Client: The site on the ribonuclease VapC is mostly helical, with greasy side chains lying among charged ones. How does a nanobody cover the first kind while accommodating the second?
Target: MGAVALDASVLIGLLGAGDAHHSRAITELRARAAREDRLLLVASAYAEVLVGPMRRGHEGIVDGFVRDSRTEVVPVDAELARSAARLRARHRSLRLPDALVLACAHRHEAELLTFDDRLRRIARECRA
Starting nanobody: QVQLQESGGGLVQAGGSLRLSCAASGTSGNFYRSGWYRQAPGKEREFVATIFGEIFPRYADSVKGRFTISRDNAKNTVYLQMNSLKPEDTAVYYCAVAGPGSDSGPNYFDYWGQGTQVTVSS

Modelled complex:
């Protein structure tokens, strides 16, 4: 049993039936659910996913996902924020929201699941 | 307006199997949570199973390992495969769905079916 840190792209793909990543999100999440992995969503990414649905009055679907998948919403404390700042300082192209997701993955020794190729590449480089 | 039509109920001997279906129709087919509940005579309606999308099922302890919930988004239909049926599974089975804008909690559903009778004889 492992841990998986989700970025916003995965949830946006899952929750948008017309999204280009919809089928991929289903496949990837089904695989990790079958392994009984812990799913983690840093609070900043949770906020990011909520914006669109809230504009449409559909935020309940996001909270339904969190509840039914048993995803842990991970708070941003000072230690996590400092880790994210270090990552962004080291990688100029890493936007702060992505840095927080990556810091969450590092703290929990979690696999990063993302459909953002740039974030995936940076995550691989940080392990080296 | 959403309408739910259940099918697949009936009489079966203990140890047998049934597959319930619940097709949703209406203006919006965007139901992200689906479920099955049941009510035996003289008892309160009880949770059987739910599924988020096509991925995250949850089951009552009394049915784990025997029942399987699934959803086909293309057909807007939720299923309950019931194996190893017991007399105590006898009940009216109700399907339920929730849309994206109305989730008030884990047991809240916007729409409920009329129910289908499942009778398990010993």
């Amino acid at each position: 049993m492992g841990a998986v840190a989700l970025d916003a792209s995965v949830l946006i793909g899952l929750l948008g039936a017309g999204d280009a990543h919809h089928s991929r999100a289903i496949t990837e999440l089904r695989a990790r659910a079958a392994r009984e992995d812990r799913l983690l969503l840093v609070a900043s990414a949770y906020a990011e996913v909520l914006v669109g649905p809230m504009r449409r009055g559909h935020e309940g679907i996001v909270d339904g996902f969190v509840r039914d998948s048993r995803t842990e919403v991970v708070p941003v404390d000072a230690e996590l924020a400092r880790s994210a700042a270090r990552l962004r300082a080291r990688h100029r192209s890493l936007r702060l929201p992505d840095a927080l997701v990556l810091a969450c993955a590092h703290r929990h020794e979690a696999e990063l699941l993302t459909f953002d190729d740039r974030l995936r590449r940076i995550a691989r480089e940080c392990r080296a | 307006q959403v309408q739910l039509q259940e099918s697949g109920g009936g009489l079966v001997q203990a140890g047998g199997s049934l597959r319930l279906s619940c097709a949703a129709s209406g203006t919006s087919g965007n139901f992200y949570r689906s479920g099955w509940y049941r009510q035996a005579p003289g008892k309160e309606r009880e949770f059987v199973a739910t599924i988020f999308g096509e991925i995250f099922p949850r089951y009552a302890d009394s049915v784990k390992g025997r029942f399987t919930i699934s959803r086909d988004n293309a057909k807007n239909t939720v299923y309950l495969q019931m194996n190893s049926l017991k007399p105590e599974d006898t009940a009216v089975y109700y399907c339920a769905v929730a849309g994206p804008g109305s989730d008030s909690g884990p047991n809240y559903f916007d729409y409920w079916g009329q129910g289908t009778q499942v009778t398990v004889s010993s």

Consultant: All structures and binding effects here are computed, so none should be taken as a measurement. Numbering is sequential along each chain, not by an antibody scheme, and edits always refer to the binder.

At the start, binder CDR2 supplies most of the nonpolar contact through F52, I55 and F56, while its E54 pairs with target R30. In CDR1, Y32 leans on target I61, and R33 pairs with target D68. CDR3 runs past target H58, G60 and R67. This design is our first reference.

Client: Do F52Y and G53L in CDR2, with G101R in CDR3, impair binding?

Consultant: No, predicted binding improves. Y52 stays against target G64, F65 and D68 and adds a hydrogen bond to the I61 backbone. L53 reaches target L14, where glycine offered nothing. R101 turns a glancing contact into packing on target H58 and a hydrogen bond to the target's R56 backbone. Any of these could help, and all enter the reference.

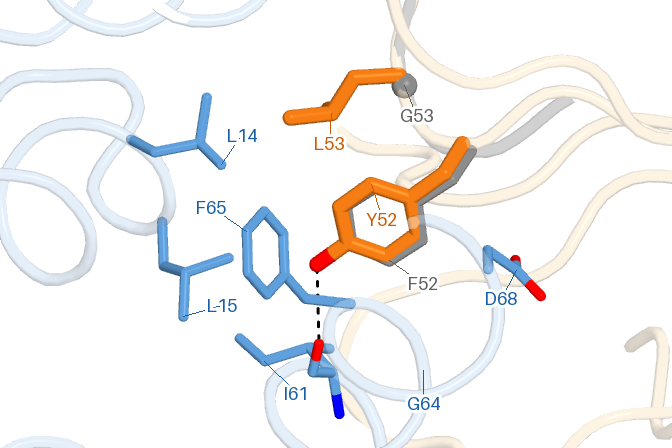
F52Y and G53L near target L14, I61 and F65, with old side chains gray, new ones orange and target residues blue. In every panel, a dashed line is a polar contact in that particular model; the description keeps to bonds found in a majority of the models.

Client: Does a variant with Y52S, R101Y and N107G retain, exceed or fall short of the reference's binding?

Consultant: It falls far short in the model, and the pose shifts. S52 hydrogen-bonds to target D68 but gives up the ring's contacts with G64 and F65. Y101 bonds to target H58 instead of the R56 backbone, and position 107 stays out of contact. New hydrogen bonds apparently cannot replace the lost aromatic surface.

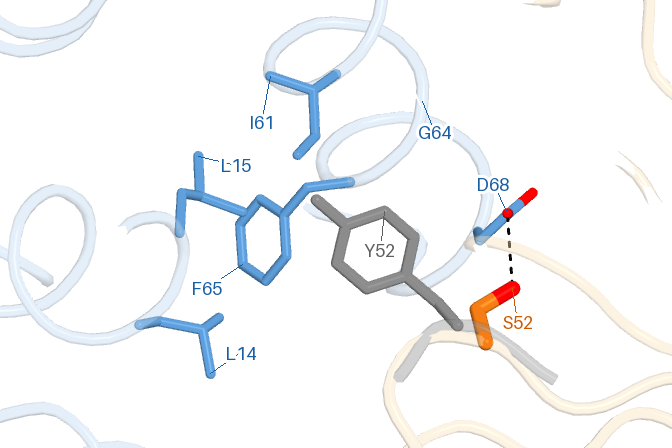
Y52S beside target G64, F65 and D68.

Client: I'm deciding whether to order R33F, I55V and F56Y together. Better or worse?

Consultant: Much worse, by prediction. Binder F33 forfeits the salt bridge to target D68. In a shifted pose, V55 leaves target I26, L29 and R30 for A33, and Y56 loses target L39. The missing charge pair or a hydroxyl in a greasy spot could be responsible.

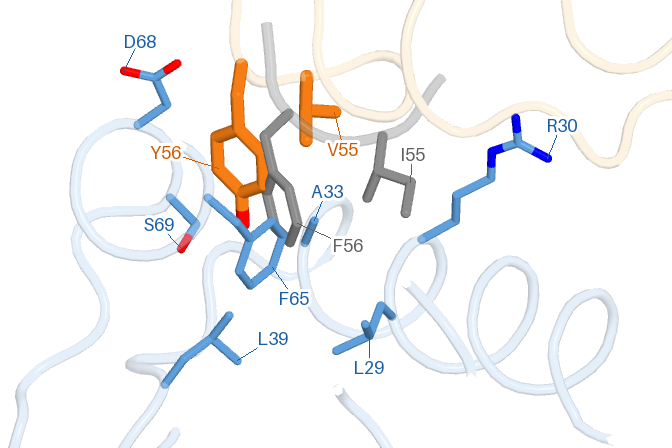
F56Y and I55V among target L29, A33, L39 and F65.

Client: Is binding lost with N30S, Y52F and R101G?

Consultant: No, it's preserved in the prediction, and the reference stays. Binder position 30 makes no steady contact either way. The reversions remove the hydrogen bonds to the target's I61 and R56 backbones, though F52 still packs well. Since L53 remains, I infer that covering target L14 drives much of the first round's gain.

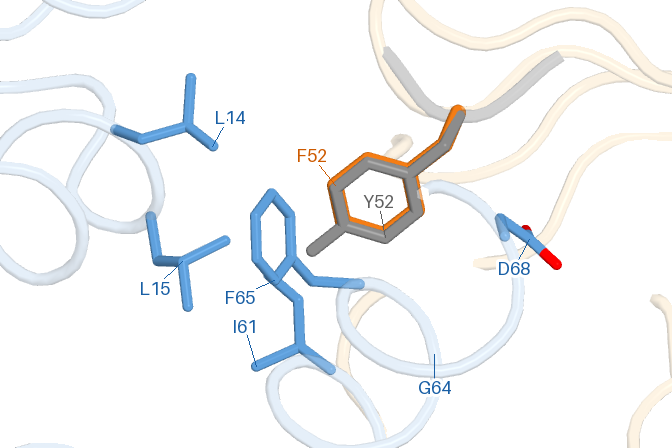
Y52F beside target L15, I61 and F65.

Client: Do I55V, D103V and S104G favour or disfavour binding?

Consultant: They favour it in the model, and all are carried forward. V55 keeps isoleucine's contacts with target I26, L29 and R30. In the previous reference, CDR3's D103 and S104 have no steady partner. Now V103 rests on target G60 and I61, while the G104 backbone hydrogen-bonds to target G60 and R67. This closer fit plausibly outweighs the loss of binder E54's salt bridge.

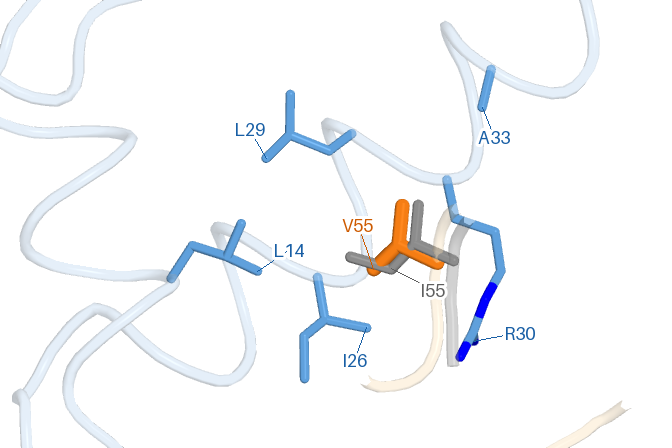
I55V facing target I26, L29 and R30.

Client: Is the variant with R101Y and V103Y expected to keep, gain or lose binding?

Consultant: It is likely to lose a great deal. Y101 still meets target H58 but drops the bond to the R56 backbone. Y103 finds no steady partner, and binder G104 loses its bond to target G60. Since glycine is tolerated at 101, I suspect ring bulk more than the missing arginine.

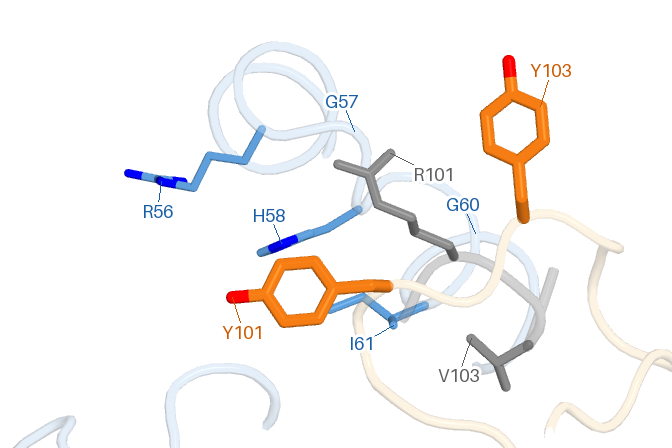
R101Y and V103Y near target H58, G60 and I61.

Client: Do Y52F, V55I and V103A impair binding?

Consultant: Yes, predicted binding is impaired. F52 loses the bond to the target's I61 backbone, while I55 keeps valine's partners. A103 touches target I61 but no longer G60. Neither its new backbone bond to target R67 nor binder E54's restored salt bridge compensates. Alanine may simply cover too little.

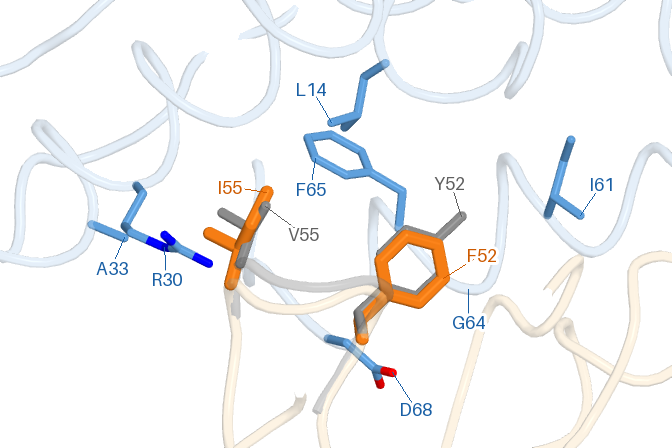
Y52F and V55I with target R30, I61 and F65.

Client: Does the combination of P100G, R101K and G104R retain, exceed or fall short of the reference's binding?

Consultant: It is computed to fall well short. G100 trades packing on target H58 for a backbone bond to G60, and K101 keeps H58 but misses the target's R56 backbone. R104 loses glycine's bonds to target G60 and R67, and binder V103 leaves I61. Removing proline's stiffness and glycine's freedom together may reshape CDR3.

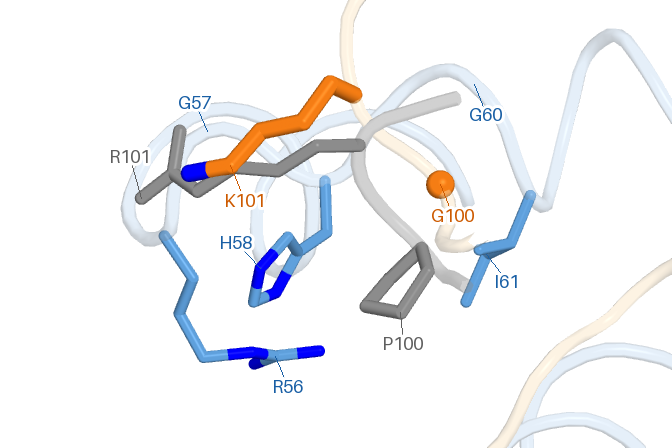
P100G and R101K near target R56, H58 and G60.

Client: Would an order with Y52K, V103E and G104N bind better or worse?

Consultant: Far worse, the prediction says, with no reliable pose from which to read contacts. Charges replace the binder ring on target F65 and the valine on target I61, and asparagine replaces the closely fitting glycine. Burying charge is costly, which is one possible explanation.

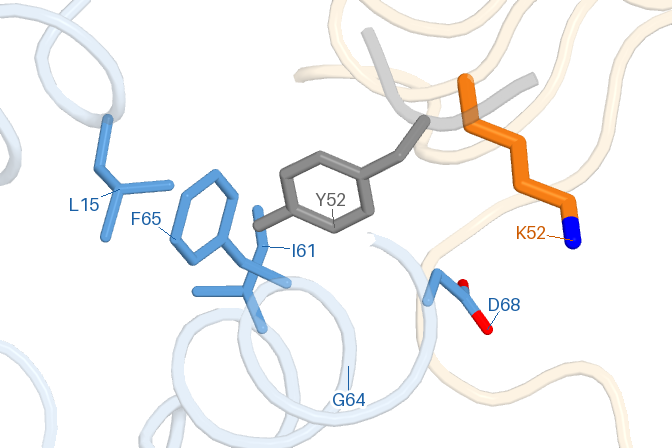
Y52K with target I61, F65 and D68.

Client: Is binding lost with G29E in CDR1 and G105R in CDR3?

Consultant: No, it's gained in the model, and both join the reference. Binder position 29 has no steady contact before or after, and R105 only grazes target R67, as glycine does. The contacts don't explain this gain.

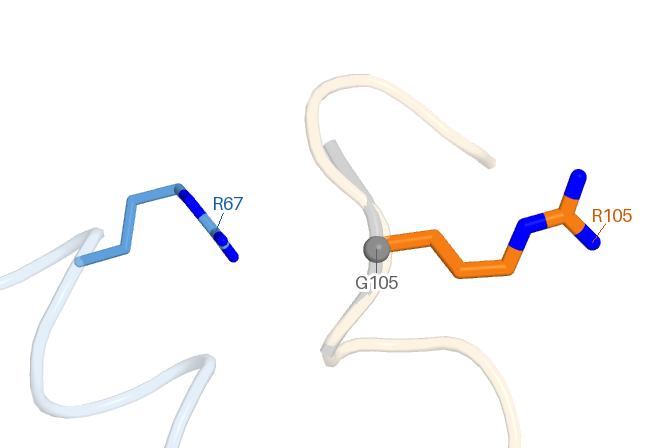
G105R near target R67.

Client: Do V55I, R58K and F109W favour or disfavour binding?

Consultant: Neither, as predicted, so the reference stands. I55 covers the same target I26, L29 and R30. Binder K58 brushes target D68, whereas the arginine sits near the like-charged target R70, but that change brings no evident benefit. Position 109 stays off the interface.

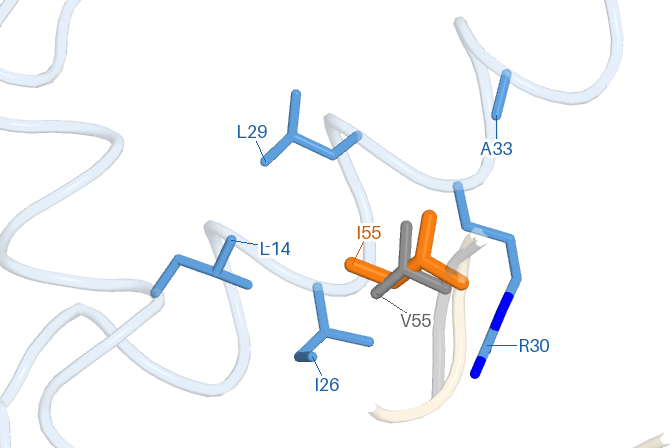
V55I beside target I26, L29 and R30.

Client: With just Y52F and V55I, should I expect binding to be kept, gained or lost?

Consultant: Likely kept, leaving the reference unchanged. Both positions hold their packing, and the hydroxyl's bond to the target's I61 backbone again looks dispensable. This points to V103A as the cause of the earlier drop with this pair, although the reference has since acquired E29 and R105.

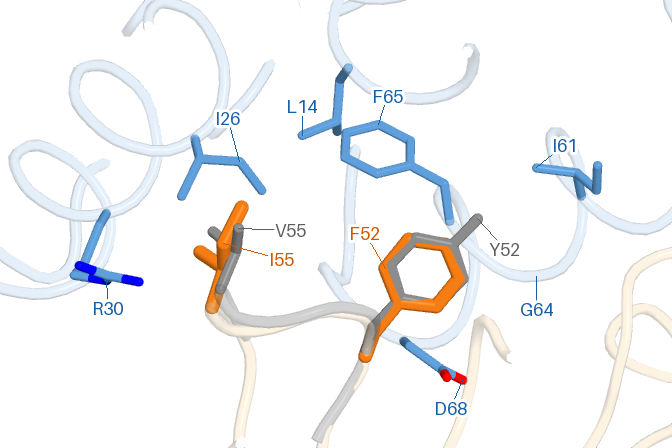
Y52F and V55I with target I26, I61 and F65.

Client: Do E54N, V55A and P100F impair binding?

Consultant: Yes, severely in the prediction. N54 loses the backbone bond to target R30, and A55 hardly reaches the patch that valine covers. F100 leaves target H58 for L14, H22 and I26. The pose shifts, and binder R33 loses its salt bridge to D68. The new ring may win its contacts at the expense of the established fit.

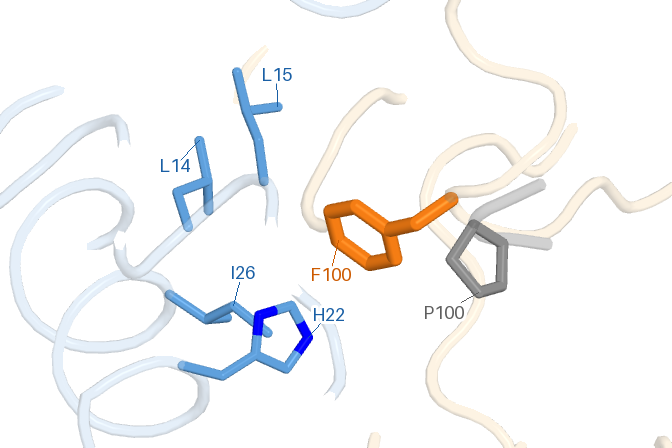
P100F near target L14, H22 and I26, with the old binder laid onto the new pose.

Client: Does the Y32S and E54L variant retain, exceed or fall short of the reference's binding?

Consultant: Its modelled binding falls far short. Binder Y32 hydrogen-bonds to the target's L15 backbone and packs on I61, whereas serine only skims I61. L54 keeps the backbone bond to target R30 and adds contact with I26. The missing ring is therefore the likelier cause, though it isn't isolated.

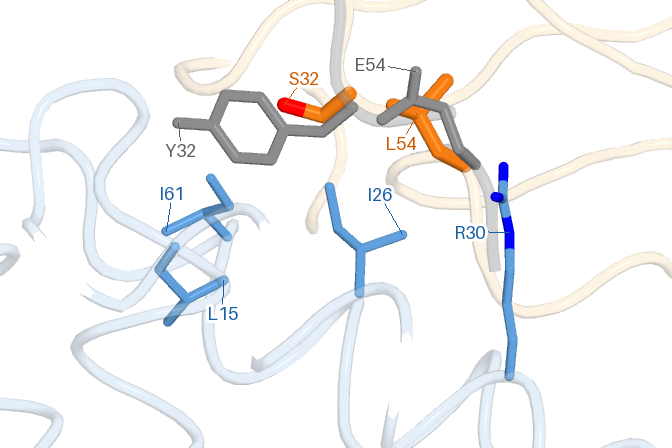
E54L and Y32S near target L15, I26, R30 and I61.

Client: What about ordering Y32W, F56L and P106N: better or worse?

Consultant: Much worse; predicted binding drops. W32 packs on target L15 and I61 but loses tyrosine's hydrogen bond. L56 keeps target F65 and S69 without reaching A33 or L39, probably leaving that hollow underfilled. N106 still lies against target R67, but lacks proline's rigidity.

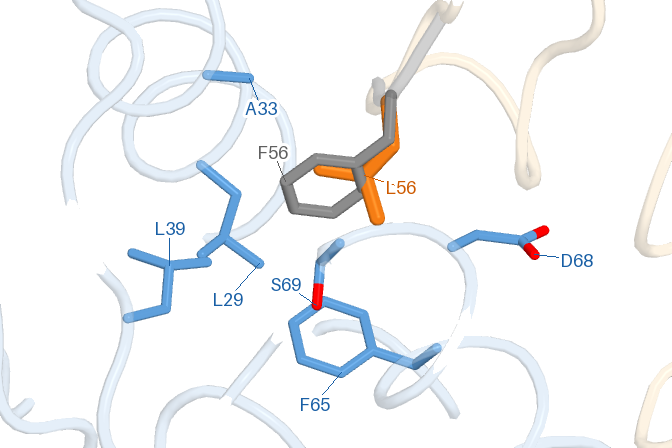
F56L among target A33, L39, F65 and S69.

Client: Is binding lost with V55D, V103I and G104I?

Consultant: Yes, it declines sharply in the model, and no trustworthy pose emerges. Aspartate brings charge to a position that faces target I26 and L29. The isoleucines add bulk where binder V103 meets target I61 and the G104 backbone meets R67. Either buried charge or crowding could explain it.

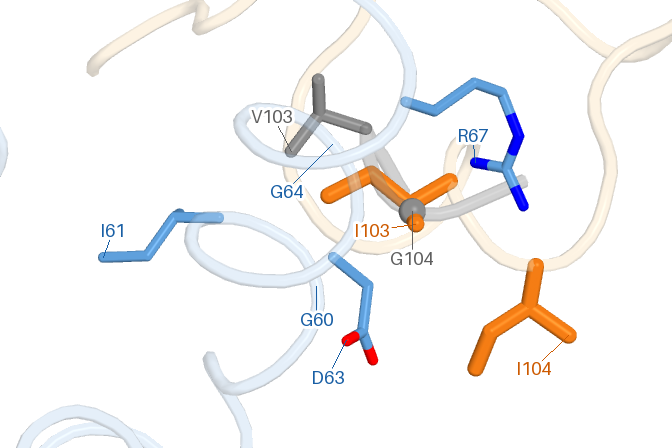
V103I and G104I near target G60, I61 and R67, with the variant laid onto the earlier design's pose.

Client: Do Y52F, F56W and P100S favour or disfavour binding?

Consultant: Neither, by prediction, so the reference holds. F52 again packs without the hydrogen bond. W56 keeps target L39, F65 and S69, exchanging A33 for L14 and L29. S100 retains target H58 and adds I61. There seems to be room for a larger ring at binder position 56, and proline at 100 looks replaceable.

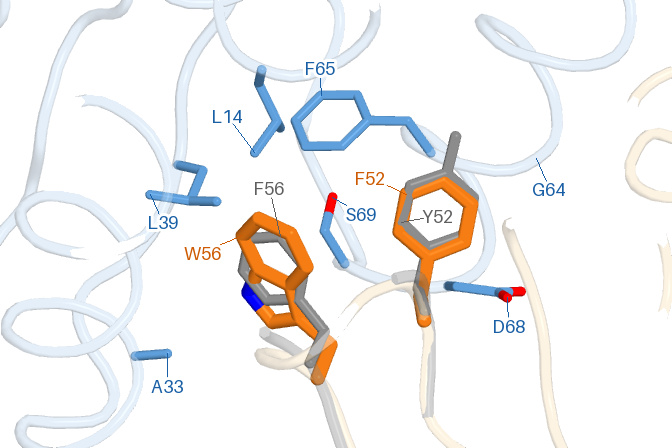
F56W and Y52F among target L14, L39 and F65.

Client: Which design comes out best overall?

Consultant: The reference set by G29E and G105R, which also carries F52Y, G53L, I55V, G101R, D103V and S104G. It is predicted to bind far better than the start, with a confidently modelled interface.
Its sequence: QVQLQESGGGLVQAGGSLRLSCAASGTSENFYRSGWYRQAPGKEREFVATIYLEVFPRYADSVKGRFTISRDNAKNTVYLQMNSLKPEDTAVYYCAVAGPRSVGRPNYFDYWGQGTQVTVSS

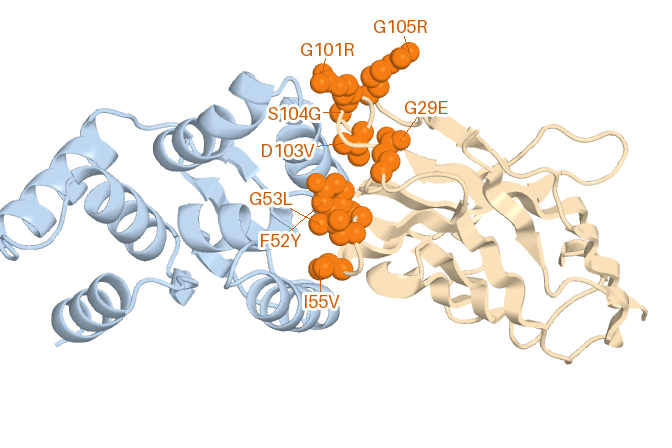
The whole final complex, target pale blue and binder pale orange, with side chains that differ from the start as orange spheres.

Client: So what does this target want from a binder?

Consultant: The predictions favour a nonpolar CDR2: phenylalanine or tyrosine at 52 against target G64 and F65, leucine at 53 on L14, valine or isoleucine at 55 on I26 and L29, and phenylalanine or tryptophan at 56 on L39 and F65. In CDR1, they favour keeping Y32 by target L15 and I61, and R33 paired with D68. In CDR3, they favour valine at 103 on target I61 and glycine at 104, with its backbone by R67. Binder E29 and R105 help as a pair, for unclear reasons.

They disfavour charge at binder positions 52 and 55, shrinking the rings at 32, 52 or 56, and bulky replacements at 100, 103 or 104. Those warnings come from combined edits, so each is an inference. Overall, well-fitted nonpolar contact appears to matter more here than extra hydrogen bonds.